Biochemist: What surface does this nanobody cover on its target, an SCP2 domain-containing protein from a Gammaproteobacteria bacterium?

The target is: MDELIAAINDDPELQRRGRYYTCQLKLVVGDRNVMFSVENGQLARIDTDVTIDPDGITLAADADAWRRHRESLPAPGFHDIAAMQDQGHLSISGDVVRWLSNMGYVRGLVKHWSRSDVCSP

The starting nanobody is: QVQLQESGGGLVQAGGSLRLSCAASGRLPSDAFLGWFRQAPGTEREFVAAISWSSGSTYYADSVKGRFTISIDKAKNTVYLQMNSLKPEDTAVYYCAAIHEEPNGIIRYYWGQGTQVTVSS

Here is the predicted structure of the unmutated complex.
């Protein structure tokens, strides 16, 4: 996890995309989750599971759905976040404006995760 | 269920202008956003612009700020995207979307069929 966070924070394009992103980000993989704080495009893991940020963004899918997305050649419907959401395999929750403004950052984070050896939080 | 019908796509020379329309039929939630996304071949669908149905507040992707203007006509249940100073990189299928937050916080999209915009050099 720490290497993944460092890789995300060292990506200059993600730093540009997320330069105004200041809120929580939660990834849900089945019954497990990880929470991050994002401060001006800098990602840090939060150890607390119970903090609710009303403006925070949550991406949630079953472990199988995430596994299919992370395959080297994902099937249609699992090939990107938008396709997974359209097919009902992934849900996005939180403030609509925050999501629309920062979806490029979040997509880039997921792409780094998909290339990593981190399978689940 | 809301249904969305896009129109106004076509071929235009670089530097030119085009206006997209999207008529919504069915019931829109009062807290809905109407917006435009686009997808070029081999890329993910990306956010372009959105407008709050109730407040009229507008939101734009950085790549289109100052060139594109989103507006609504509530009497016609229609959202417009005025695209000025078009560039070849604006070439994509443009999708109308209705976006709202369900009571459980999940962000729900309703998509149109898409309209092709091609900008020639």
């Amino acid at each position: 996890m720490d290497e993944l966070i460092a890789a995300i924070n060292d990506d200059p394009e993600l730093q540009r995309r997320g330069r105004y992103y200041t809120c929580q980000l939660k990834l849900v993989v089945g019954d497990r989750n990880v929470m991050f704080s994002v401060e001006n495009g800098q990602l840090a893991r939060i150890d607390t599971d119970v903090t609710i940020d009303p403006d925070g963004i949550t991406l949630a899918a079953d472990a199988d759905a995430w596994r299919r997305h992370r395959e080297s050649l994902p099937a249609p419907g699992f090939h990107d976040i938008a396709a997974m959401q359209d097919q009902g395999h992934l849900s996005i929750s939180g403030d609509v404006v925050r999501w629309l403004s920062n979806m490029g950052y979040v997509r880039g984070l997921v792409k780094h995760w998909s290339r990593s050896d981190v399978c689940s939080p | 269920q809301v249904q969305l019908q896009e129109s106004g796509g076509g071929l235009v020379q670089a530097g030119g202008s085009l206006r997209l329309s999207c008529a919504a039929s069915g019931r829109l939630p009062s807290d809905a956003f109407l917006g435009w996304f686009r997808q070029a071949p081999g890329t993910e669908r990306e956010f372009v612009a959105a407008i709050s149905w109730s407040s009229g507040s507008t939101y734009y992707a950085d790549s289109v700020k100052g060139r594109f203007t989103i507006s609504i006509d509530k009497a016609k249940n229609t959202v417009y995207l005025q695209m000025n100073s078009l560039k070849p990189e604006d070439t994509a299928v443009y999708y109308c979307a209705a976006i709202h937050e369900e009571p459980n916080g999940i962000i729900r999209y309703y998509w149109g069929q898409g309209t092709q915009v091609t900008v020639s050099s």

Structural biologist: It covers a hydrophobic helical patch, target V96, V97, W99, L100 and M103, while its CDR3 loop lies along the neighboring strand, target S91 to S93. Numbering is sequential along each chain, with no antibody scheme. All structures and outcomes here are computed and await experimental testing.

Biochemist: True or false: relative to the start, I99V+H100F+G105P+Y109K would favor binding.

Structural biologist: False; predicted binding is far worse. In the starting CDR3, I99 rests against target V96 and L100, H100 grazes V96, G105 hydrogen-bonds to the target G94 backbone, and Y109 contacts target Q85 and hydrogen-bonds to W99. The mutant cannot be placed reliably. Proline lacks a backbone NH and lysine adds charge, but neither can be singled out.

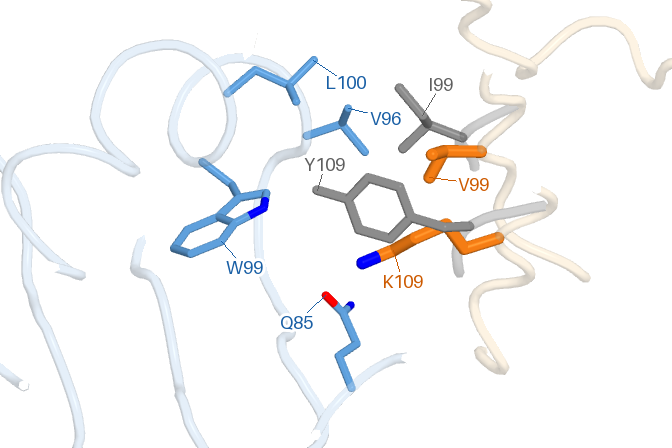
Y109K and I99V laid onto the starting pose near target Q85, V96, W99 and L100, with old side chains gray, new ones orange and target residues blue. In every panel, a dashed line is a polar contact in that particular model; the discussion ignores those that don't recur across predictions.

Biochemist: Would F33Y+S52H+I106V+Y109F hurt the nanobody's grip?

Structural biologist: No, it is predicted to improve it, and this becomes the working design. Binder F109 gives up the hydrogen bond and lies against target W99 and L100, which may suit a nonpolar ring. Binder Y33 still meets target V96 and V97, V106 still meets target S91, and position 52 makes no lasting contact. The credit belongs to the set.

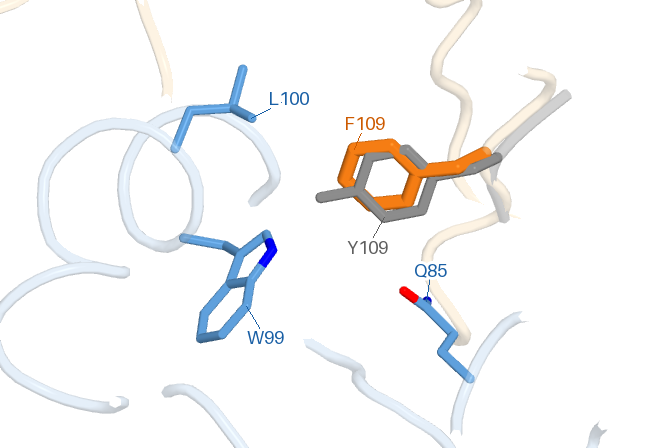
Y109F beside target Q85, W99 and L100.

Biochemist: Is H52D+W53R+I99V+I107M tolerated without loss of affinity?

Structural biologist: No, predicted affinity falls. The shorter binder V99 keeps target V96 but loses L100. Binder M107 retains isoleucine's contacts and adds target G94, while binder G105 loses its backbone bond to that residue. Binder D62 picks up target Y20, and CDR2 positions 52 and 53 stay unengaged. The CDR3 losses may explain the drop.

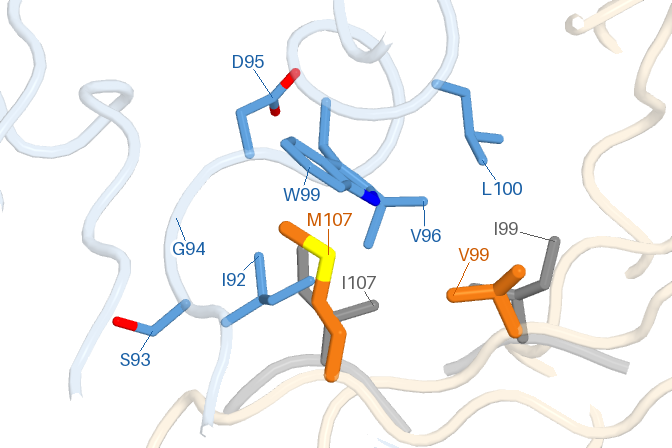
I107M and I99V near target I92, G94, V96, W99 and L100.

Biochemist: Could Y33R+A50S+I99L+G105E boost binding?

Structural biologist: No, modelled binding drops sharply, with no dependable pose. Binder Y33 and I99 normally cover target V96, V97 and L100, with A50 at the fringe and G105 bonded to target G94. Charges beside this greasy patch are plausibly costly, though the replacements cannot be separated.

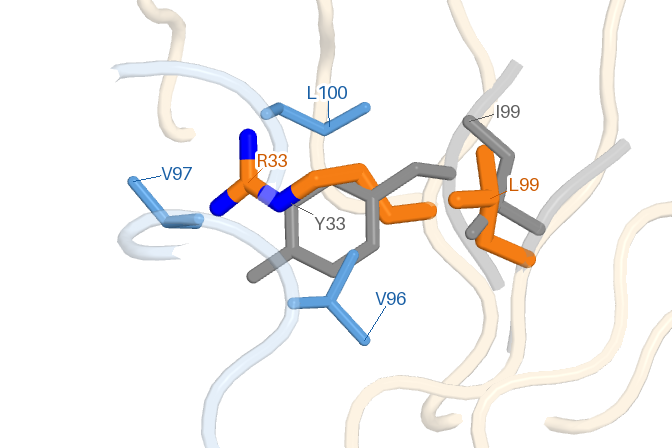
I99L and Y33R near target V96, V97 and L100.

Biochemist: True or false: E101T would favor binding over the working design.

Structural biologist: True, by prediction, and the working design now carries it. This CDR3 position only brushes target G94 and V96, before and after, so the contacts don't explain the gain. Removing a charge near a hydrophobic surface is one possibility.

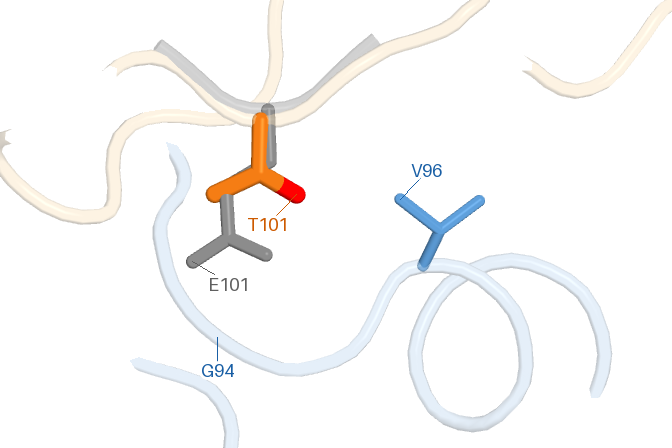
E101T near target G94 and V96.

Biochemist: Would N104G loosen the grip?

Structural biologist: No, binding is expected to hold steady. CDR3 N104 has no stable partner, and glycine merely skims target S93. Binder E44 gains packing against target R107 without evident benefit, so N104 stays.

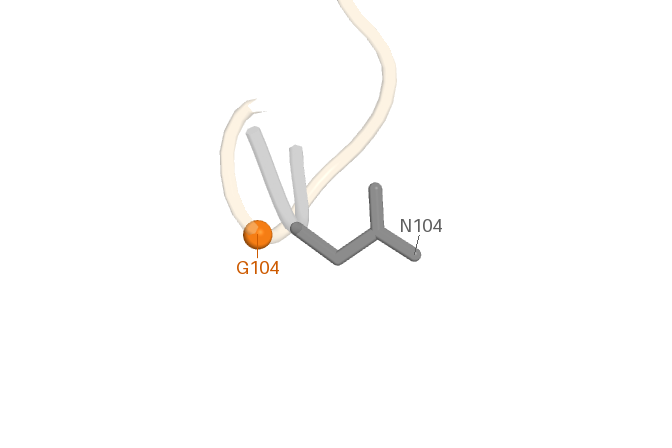
N104G, with no target residue close enough to draw.

Biochemist: Does affinity survive Y33D+A50G+I99S+V106L?

Structural biologist: No, the computed loss is large, and no reliable arrangement emerges. Aspartate and serine replace the binder side chains covering target V96, V97 and L100, probably stripping away hydrophobic contact. Any effect of A50G, near target L100, or V106L, at target S91, is hidden in the combination.

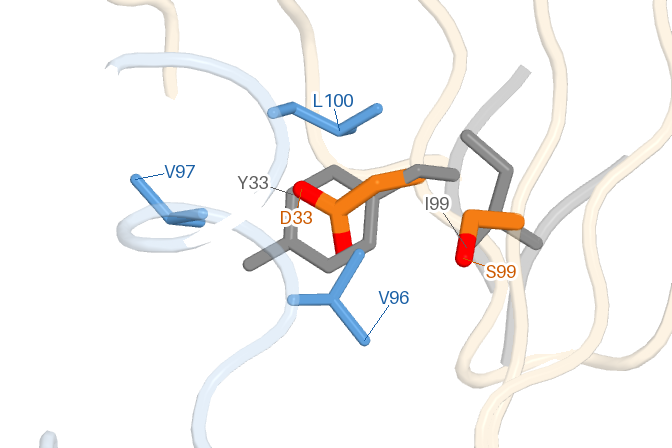
Y33D and I99S near target V96, V97 and L100.

Biochemist: Could Y33F+Y59D+I99V+G105Y strengthen binding?

Structural biologist: No, it is predicted to weaken it greatly, leaving the new contacts uncertain. Y59D puts a charge where a ring meets target V97, and G105Y adds bulk where the backbone bonds to target G94. Either might hurt, as might the milder replacements over target V96.

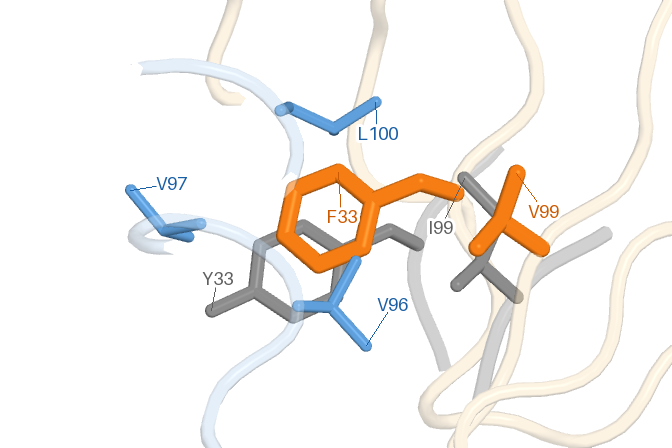
Y33F and I99V near target V96, V97 and L100.

Biochemist: True or false: F109L would favor binding.

Structural biologist: False; it is predicted to disfavor it. In the working design, F109 nestles against target Q85, W99 and L100, whereas leucine scarcely reaches Q85. Binder E44 also shifts its packing from target D80 to R107. Hydrophobicity alone seems insufficient at 109 without a ring's reach.

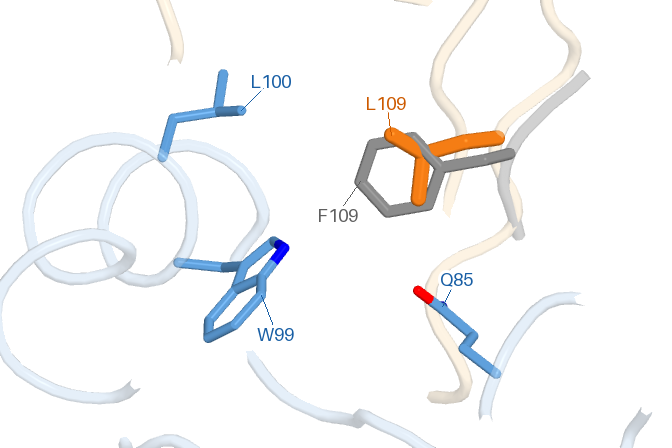
F109L beside target Q85, W99 and L100.

Biochemist: Would P29L+V106I+I107M+R108K hurt the grip?

Structural biologist: No, modelled binding holds steady, and the working design stands. Either residue at binder 106 meets target S91. Binder M107 preserves the backbone bonds to target Q85 and I92 and the packing around V96 and W99, adding G94. Binder positions 29 and 108 have no persistent contacts.

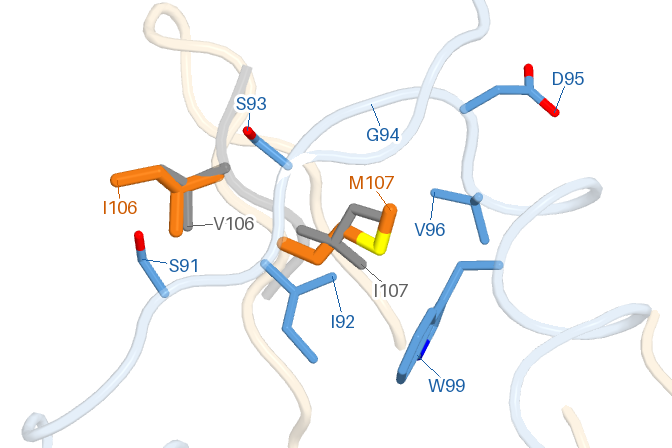
I107M and V106I near target S91, I92, G94, V96 and W99.

Biochemist: Is W53R alone tolerated?

Structural biologist: Yes, with predicted affinity unchanged, and it is not kept. Neither residue at this CDR2 position engages the target steadily, which suggests the earlier mutant containing it suffers from its other replacements.

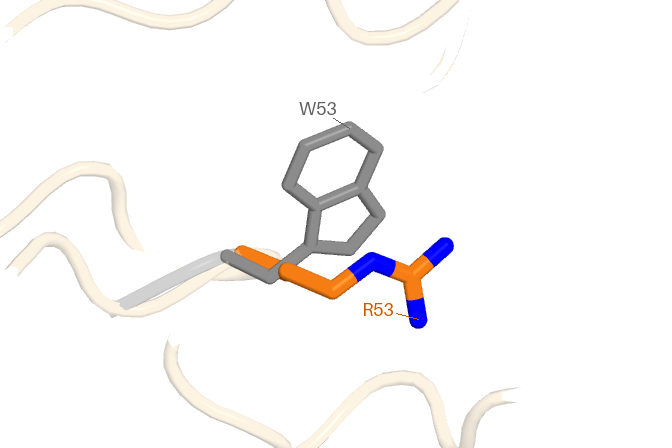
W53R, with no target residue near enough to show.

Biochemist: Could Y33F alone boost binding?

Structural biologist: No, computed binding stays level, so Y33 remains. Both rings at this CDR1 position sit against target V96 and V97. The hydroxyl appears dispensable, making F33Y an unlikely source of the earlier gain.

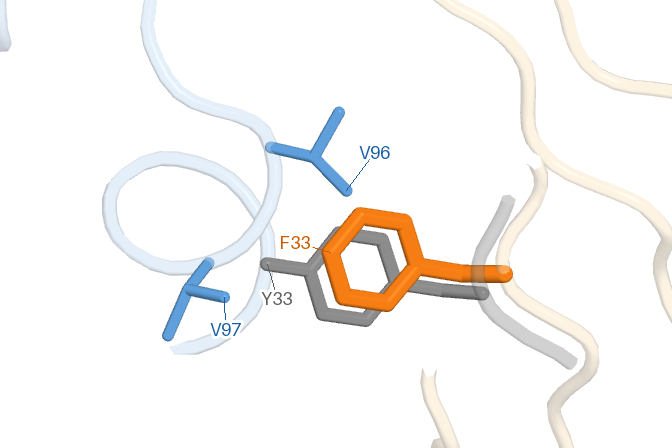
Y33F beside target V96 and V97.

Biochemist: True or false: Y59Q would favor binding.

Structural biologist: False; predicted binding is about the same, and tyrosine stays. Glutamine maintains this CDR2 contact with target V97, so a ring seems unnecessary. A new hydrogen bond from binder W111 to target D86 brings no net advantage.

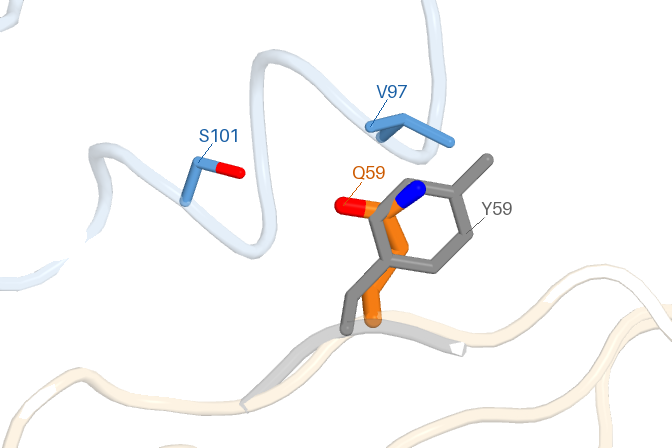
Y59Q near target V97 and S101.

Biochemist: Would I107F hurt the grip?

Structural biologist: Yes, it is expected to weaken binding. Binder F107 keeps the backbone bonds and the packing against target I92, S93, V96 and W99, even adding G94 and D95. However, binder I99 loses target L100, and binder E44 moves off target D80. The larger ring may wedge neighboring contacts apart.

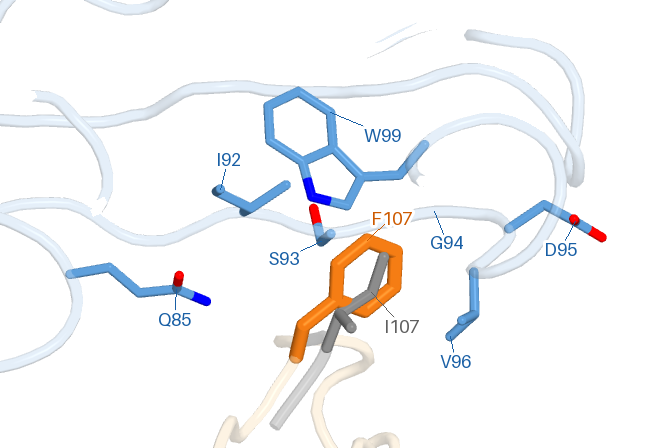
I107F among target Q85, I92, G94, D95, V96 and W99.

Biochemist: Is I107V tolerated without loss of affinity?

Structural biologist: No, predicted affinity falls steeply, and the mutant has no trustworthy pose. Valine is only one carbon smaller, but may underfill the space between target I92, V96 and W99. With methionine accepted in combination and phenylalanine disfavored, I infer a narrow size preference.

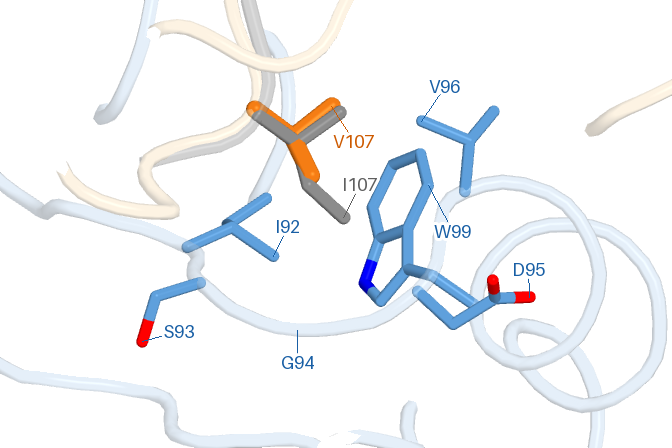
I107V near target I92, S93, V96 and W99.

Biochemist: Could Y59F tighten binding?

Structural biologist: No, modelled binding stays level, and the replacement is not adopted. The ring still meets target V97 without its hydroxyl, and binder E44 loses its packing against target D80 at no apparent cost.

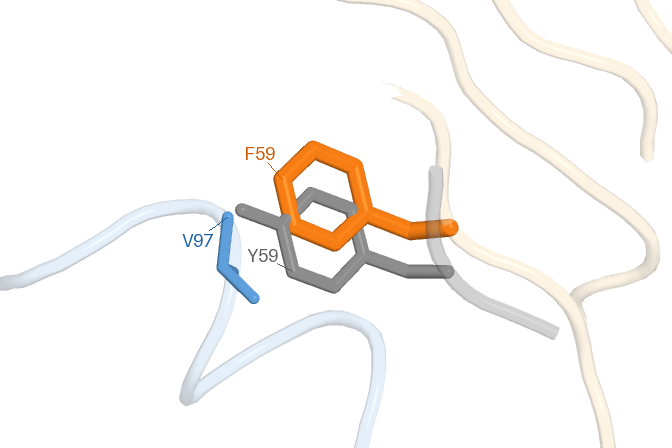
Y59F beside target V97.

Biochemist: Which design comes out best overall?

Structural biologist: The one carrying F33Y+S52H+E101T+I106V+Y109F, predicted to bind far better than the start, with a confidently modelled interface.

Its sequence is: QVQLQESGGGLVQAGGSLRLSCAASGRLPSDAYLGWFRQAPGTEREFVAAIHWSSGSTYYADSVKGRFTISIDKAKNTVYLQMNSLKPEDTAVYYCAAIHTEPNGVIRFYWGQGTQVTVSS

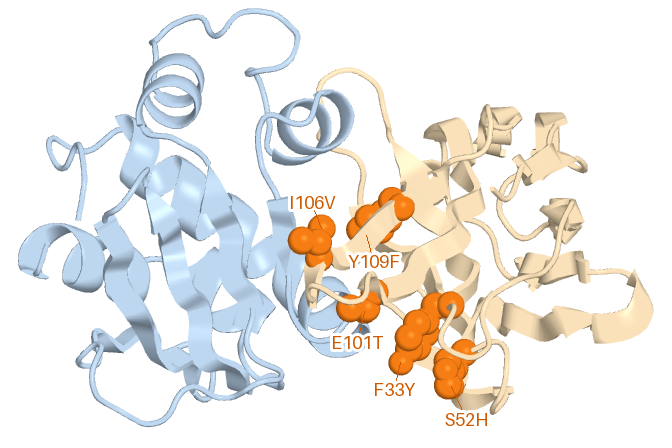
The final complex, with the target pale blue, the binder pale orange and side chains that differ from the start as orange spheres.

Biochemist: So what does this target want from a binder?

Structural biologist: The predictions favor closely fitted hydrophobic cover for its helical patch, alongside CDR3 backbone bonds to target Q85, I92 and G94. On the binder, the clearest preferences are isoleucine, or perhaps methionine, at 107, phenylalanine over leucine at 109, and threonine over glutamate at 101. Position 33 accepts phenylalanine or tyrosine, 59 takes either of those or glutamine, and 106 appears content with valine or isoleucine.

The framework contacts are never varied: binder F37 and F47 cover target L100 and M103, binder E44 and R45 engage target R107, and binder D62 forms a salt bridge with target R19.

The predictions argue against valine or phenylalanine at binder 107 and against losing the ring at 109. They also favor keeping I99 and G105 and avoiding new charges over the hydrophobic patch, though that evidence comes from combined replacements.